Scientist: The target is a DUF1064 domain-containing protein from Parasutterella, possibly just one domain of it. Its sequence is MNKTETAFAAMLETRKRSGEIVDYWFEAVSFKIADNQCRYTPDFLVLLNDMSLVVFEVKGSFRIIADDAKVKCKVFSSKYPLQLYIVAPRPKKVGAGWECLSYTDEQPPINLN

Our starting binder is a nanobody, numbered sequentially along the chain: QVQLQESGGGLVQAGGSLRLSCAASERPIDDYNVGWFRQAPGREREFLAQISVIGSPTYYAESVKDRTTISRDNAKNTVYLEMNNLNADDTGIYFCAARDIFTPRGEDRFAYWGQGTQVTVSS

Structure prediction before any mutation:
Amino acid sequence: MNKTETAFAAMLETRKRSGEIVDYWFEAVSFKIADNQCRYTPDFLVLLNDMSLVVFEVKGSFRIIADDAKVKCKVFSSKYPLQLYIVAPRPKKVGAGWECLSYTDEQPPINLN
Amino acid sequence: QVQLQESGGGLVQAGGSLRLSCAASERPIDDYNVGWFRQAPGREREFLAQISVIGSPTYYAESVKDRTTISRDNAKNTVYLEMNNLNADDTGIYFCAARDIFTPRGEDRFAYWGQGTQVTVSS
């Protein structure tokens, strides 16, 4: 778990303790996305209070995402019914918290501030 | 940069349908959210529809959602707009536009625009 993932995990822990989410897991599940052992392991799996699951991919910046990482996230988003959110830290000038995007253009179901 | 070209415009009778194409070149269209817009003379550009990078969900302006369909065909590198039951208020220039989802929040949401295609609805 790198520094950015550790910071996101700390945020998820506070959300769990406040009751905003039920639980979360780091790198707990790997999904087949293509033949020849092409698999995608999201950084976090989160169980929401409505008992649905969402996944998060944590990046240091949206500006520096490898093309293969983008492809894996896009294929996952089109193949599996779980919502995937890509998050990166906000610039310190803007404030604390996380920027977020998804391939469905939906807002995340948790507070990222 | 992705380049966009609209086609399928022209003269349509009231009550008829339009089918517009937005053909992409230089880049795959499947890497972009794509929207359709229109502009009548003397009016501001109006959002009509948007299709996500992965094809679902789609979003529609409330005023047209009952008669409008946006779709994409990545094999043809093209996004389509179909609109039925046209009336005179549908006359205008129709544009497609593309947005990279990795664009920072608060900046221009659609950076790449086609030149537009004229649709004229006659009674």

Where does it sit?

Colleague: On a site spanning the target's helical K70, K74, S77 and S78, strand residue L101, and the loop carrying Y103, T104 and D105. Every structure here, and every gain or loss in binding, is a computational estimate rather than a measurement. We compare each mutant with the parent, the best design so far.

Scientist: What does S52H do in CDR2?

Colleague: Predicted affinity is much lower. The binder's serine rests against target T104, but the histidine mutant has no reliable pose. The ring may be too bulky there. We keep serine.

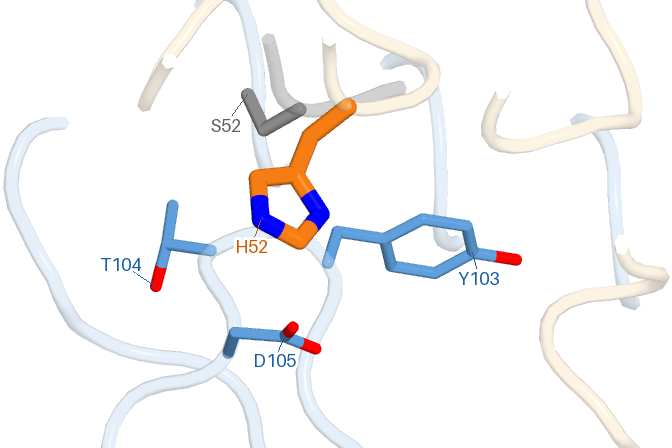
S52H near target Y103, T104 and D105, with the old side chain gray, the new one orange and target residues blue. Dashes in these pictures mark polar contacts in a single prediction; the description keeps to bonds found in a majority of the models.

Scientist: And I54S, in the same loop?

Colleague: It is predicted to bind far more weakly, so isoleucine stays. That side chain lies against target S77, S78 and Y103. The mutant cannot be placed confidently, but a small polar serine would plausibly leave that surface uncovered.

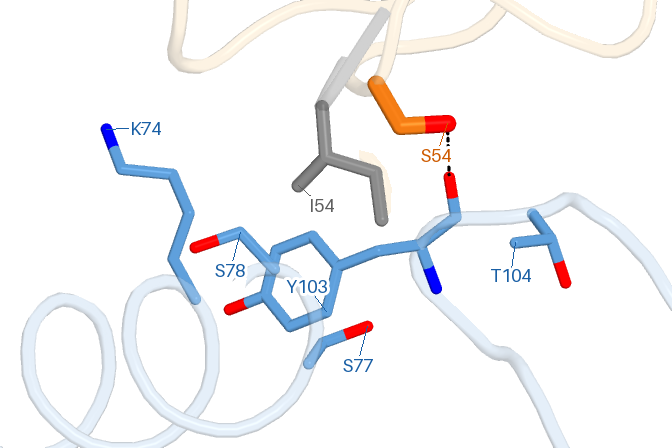
I54S with target K74, S77, S78, Y103 and T104.

Scientist: What about S52G?

Colleague: Predicted binding is reduced, and the parent stands. Glycine loses steady contact with target T104. Binder D31 gains a salt bridge to target K70, but binder Q50 and R99 both let go of target D105. Some side chain at 52 may help seat the loop.

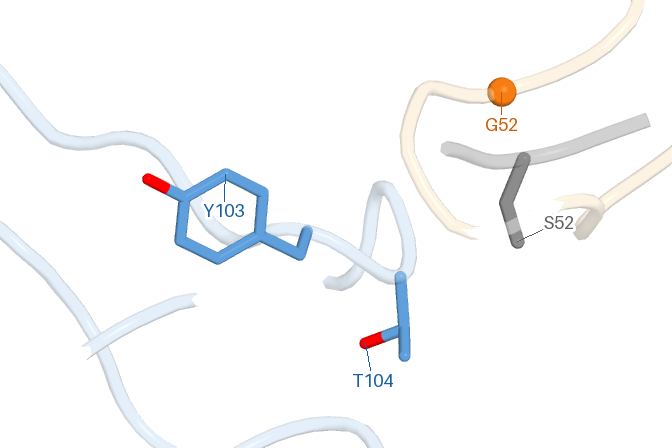
S52G beside target Y103 and T104.

Scientist: How does F102Y fare in CDR3?

Colleague: It is predicted to stabilize the complex and becomes the parent. Phenylalanine contacts target I65, K70, I86 and L101. Tyrosine gives up I86, keeps the rest, reaches F62 and Y103, and hydrogen-bonds to Y103. Binder D31 also pairs with target K70. The hydroxyl probably helps by adding a polar anchor to a ring that already fits.

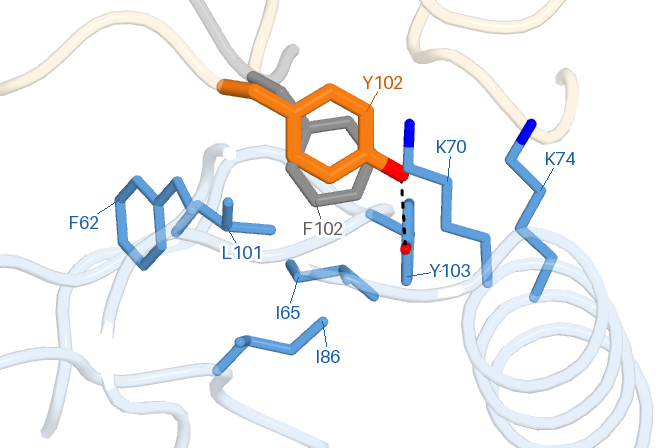
F102Y among target F62, I65, K70, I86, L101 and Y103.

Scientist: What happens with P104S in the binder?

Colleague: Predicted affinity is lower, so we retain proline. It sits against target E99, which serine only grazes. Proline's rigid ring may also help hold CDR3 in shape.

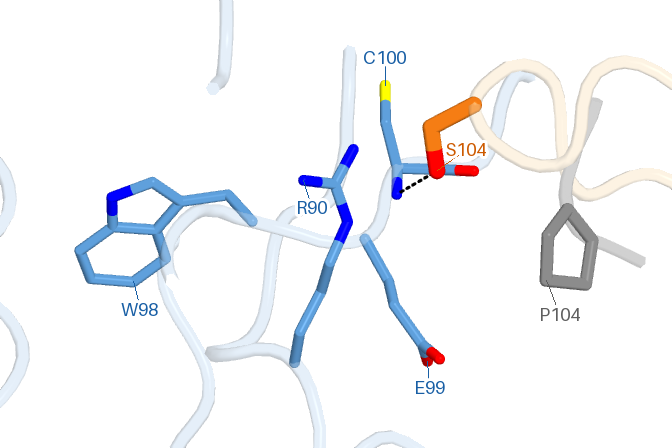
P104S near target W98, E99 and C100, with the old binder laid onto the new pose.

Scientist: And P57A, in CDR2?

Colleague: That change is predicted to be beneficial, and we carry it forward. Alanine touches target T104 just as proline does. Nearby, binder S52 gains a hydrogen bond to the T104 backbone, and binder I54 forms a backbone-to-backbone bond with target Y103. Removing proline may let CDR2 settle against the target loop, outweighing the loss of binder D30's bond to target K74 and D31's to K70.

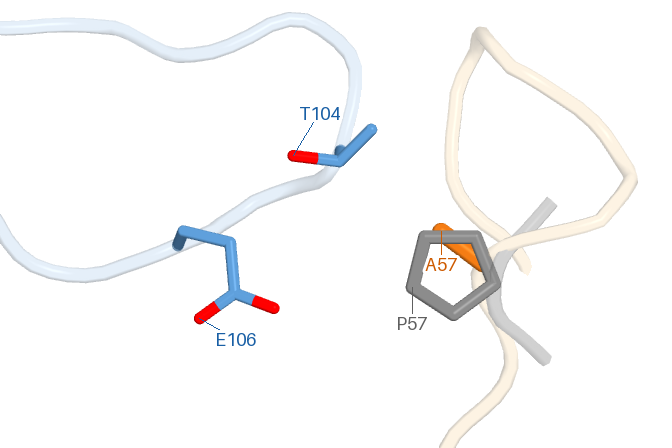
P57A near target T104 and E106.

Scientist: What does Y102H do?

Colleague: It is predicted to destabilize the complex considerably, so tyrosine stays. Histidine preserves the hydrogen bond to target Y103 but no longer reaches I65. Binder D30 and D31 regain their lysine bonds, while S52 and Y59 lose theirs to the target's T104 backbone and A57 loses contact. Evidently the Y103 bond is not enough, and the larger, less polar ring may matter too.

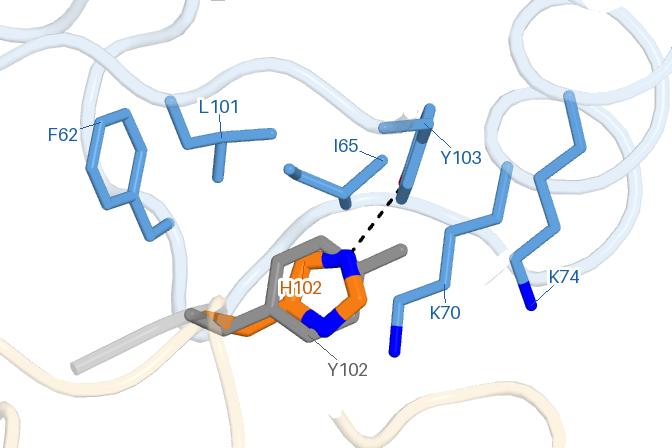
Y102H with target I65, K70, L101 and Y103.

Scientist: How about V53F?

Colleague: Predicted binding is sharply reduced, and we leave it behind. The binder's valine nestles against target K74 and Y103. With phenylalanine the pose is uncertain, so crowding is only a likely explanation.

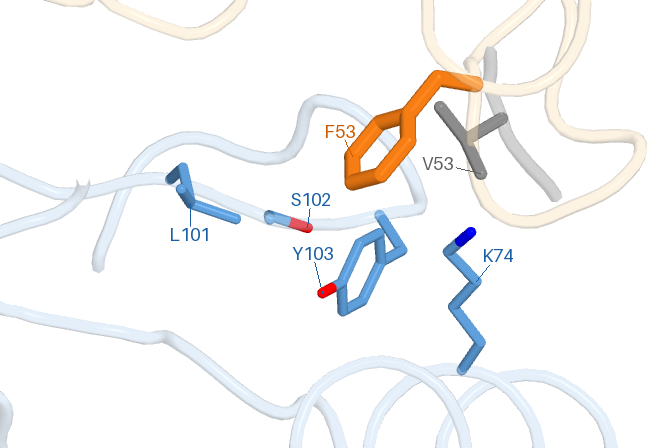
V53F near target K74 and Y103, with the mutant laid onto the earlier design's pose.

Scientist: And V53I?

Colleague: It is predicted to bind more weakly, so valine remains. Isoleucine touches the same target residues, but binder S52 loses its hydrogen bond to the target's T104 backbone. Even an extra methylene may nudge CDR2 out of place.

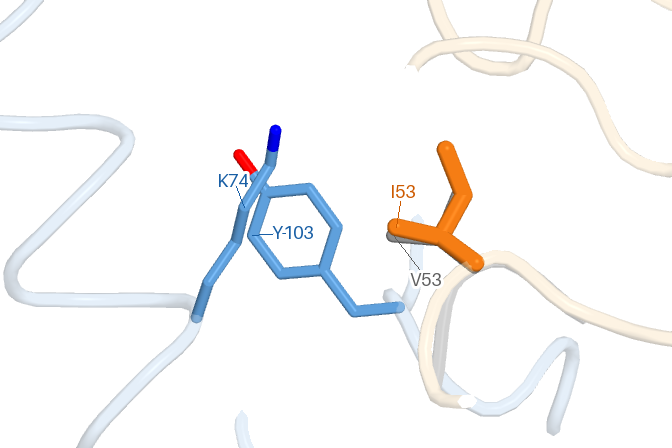
V53I beside target K74 and Y103.

Scientist: What if N33H in CDR1 comes together with S52A?

Colleague: Predicted affinity is higher, and both enter the parent. Asparagine at 33 only brushes target D105, whereas histidine lies against Y103 and D105 and hydrogen-bonds to the S102 backbone. Alanine at 52 gives up serine's hydrogen bond but still touches target T104. Binder D30 also gains a backbone hydrogen bond and a salt bridge to target K74. Histidine may fill unused space, but we cannot divide the credit between the changes.

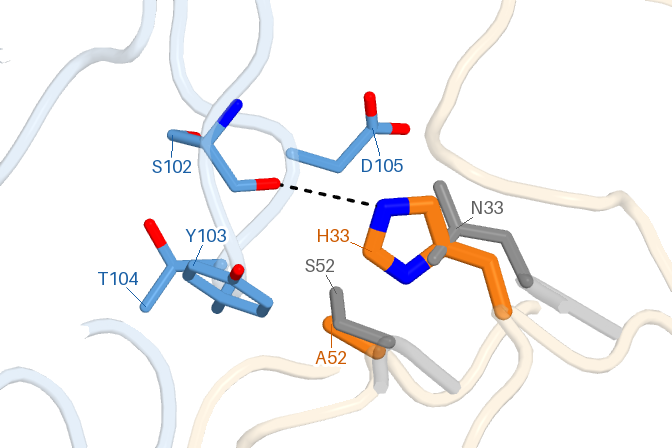
N33H and S52A with target S102, Y103, T104 and D105.

Scientist: What about S56Y with Y59K?

Colleague: The pair is predicted to be deleterious and is not kept. Binder S56 has no steady contact, while tyrosine there touches target T104 and bonds to the S77 backbone. Lysine at 59 trades a hydrogen bond to the target's T104 backbone for a backbone bond and salt bridge with D105. Binder D30 loses its hold on target K74, which may offset those additions.

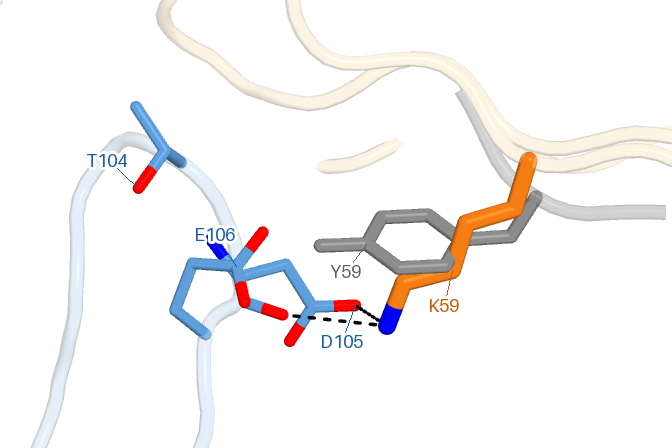
Y59K near target T104, D105 and E106.

Scientist: How does I54S behave in this parent?

Colleague: Again, predicted affinity is far lower, and isoleucine stays. This time there is a pose to inspect: serine retains the backbone bond to target Y103 and contact with Y103 and T104, but loses S77 and S78. That suggests isoleucine's value lies in spanning from the target's loop to its helix.

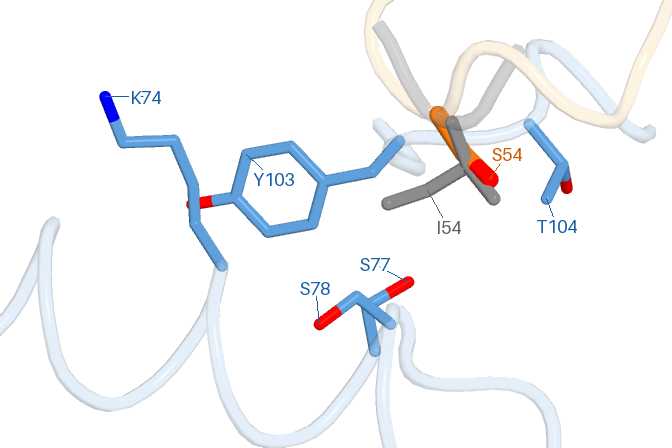
I54S with target S77, S78, Y103 and T104.

Scientist: And I101L with Y102E in CDR3?

Colleague: Together they are predicted to destabilize the complex, so we take neither. Leucine keeps isoleucine's contact with target Y103 and adds target L101. Glutamate forms a salt bridge with target K70 but abandons tyrosine's packing and its hydrogen bond to Y103. Binder H33 also loses its bond to target S102. A charge pair seems a poor substitute for the ring, though leucine's share is unknown.

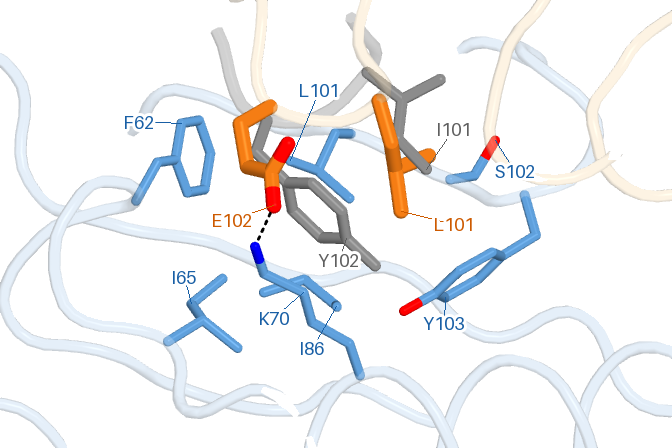
I101L and Y102E among target I65, K70, L101 and Y103.

Scientist: What do D31Y and H33L do?

Colleague: Predicted binding is greatly reduced, and the parent stands. Tyrosine cannot form binder D31's salt bridge to target K74, nor can leucine's side chain replace H33's hydrogen bond to target S102. With no trustworthy pose, either could be responsible.

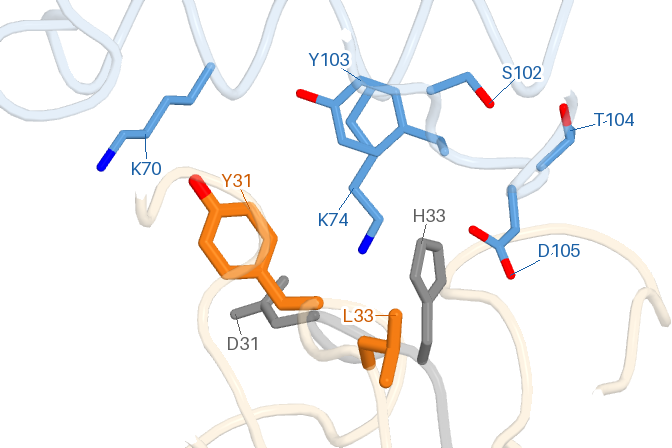
D31Y and H33L near target K74, S102, Y103 and D105.

Scientist: How about A52R with R99N?

Colleague: This mutant is predicted to bind much more weakly and is set aside. Its placement is unresolved. The changes put a long side chain where alanine meets target T104 and remove the charge with which binder R99 pairs with target D105. Crowding at 52 would fit the histidine result, but both changes may contribute.

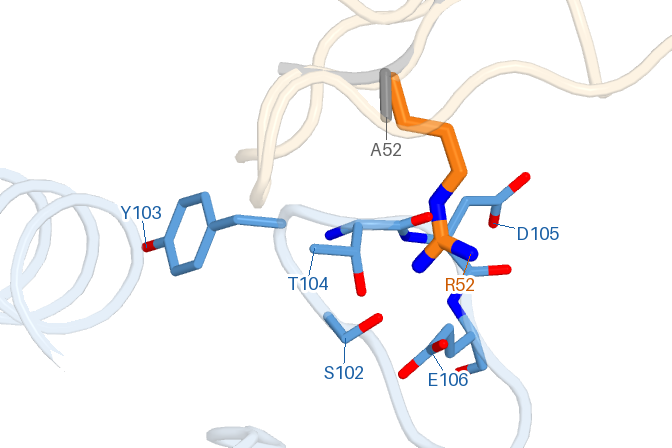
A52R near target Y103, T104 and D105, with the mutant laid onto the earlier design's pose.

Scientist: And Y59K with I101Y?

Colleague: They are predicted to be strongly deleterious, so neither is retained. Lysine again switches from target T104 to D105. Tyrosine at 101 touches target L101 as well as Y103, but the binder's Y102 stops packing against both. The neighboring rings may compete for the same surface.

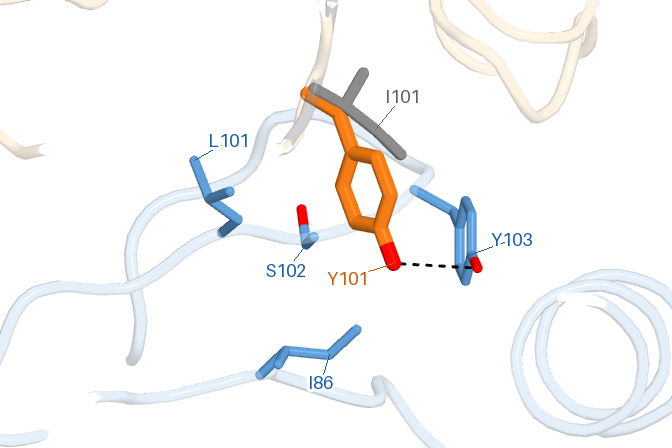
I101Y with target I86, L101, S102 and Y103.

Scientist: What does Y59K do alone?

Colleague: Predicted affinity is lower, so tyrosine stays. Lysine gains the same bonds to target D105 at the expense of the T104 backbone bond, while binder D30 and V53 lose contact with target K74. Perhaps reaching D105 shifts the binder away from the helix. The steeper drop with I101Y suggests that change carries its own cost.

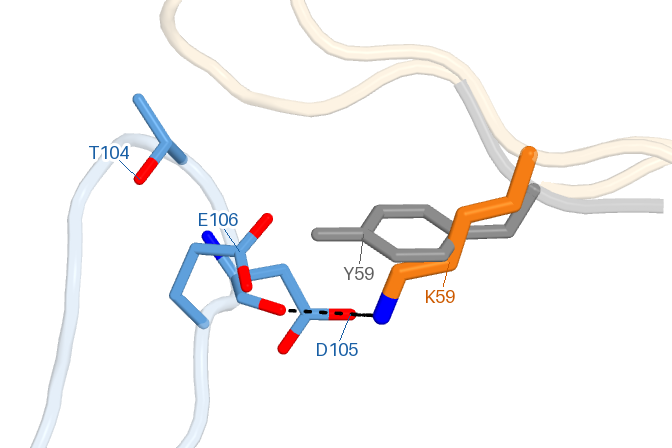
Y59K beside target T104, D105 and E106.

Scientist: Which design comes out best overall?

Colleague: The one carrying N33H, S52A, P57A and F102Y. It is predicted to bind far more tightly than the start, with a confidently modelled interface. Its sequence is QVQLQESGGGLVQAGGSLRLSCAASERPIDDYHVGWFRQAPGREREFLAQIAVIGSATYYAESVKDRTTISRDNAKNTVYLEMNNLNADDTGIYFCAARDIYTPRGEDRFAYWGQGTQVTVSS

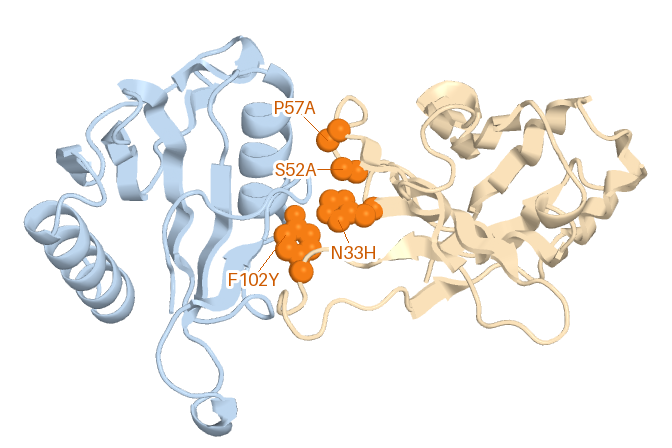
The final complex, with the target pale blue, the binder pale orange and side chains that differ from the start as orange spheres.

Scientist: So what does this target want from a binder?

Colleague: The predictions favor a close fit along the target's Y103 to D105 loop, with support from the helix. In the binder, that means tyrosine at 102 to cover target I65, K70 and L101 and bond to Y103, compact valine at 53, and isoleucine at 54 to reach target S77 and S78. They favor alanine at 57, proline at 104, and a small side chain at 52, with alanine there accompanied by histidine at 33.

Around that core, the preferred design has binder D30 and D31 pairing with target K74, Q50 and R99 holding target D105, and Y59 bonding to the target's T104 backbone. The predictions argue against bulk at binder positions 52, 53 and probably 101, glycine at 52, serine at 54, histidine at 102, and trading tyrosine at 59 or 102 for a salt bridge.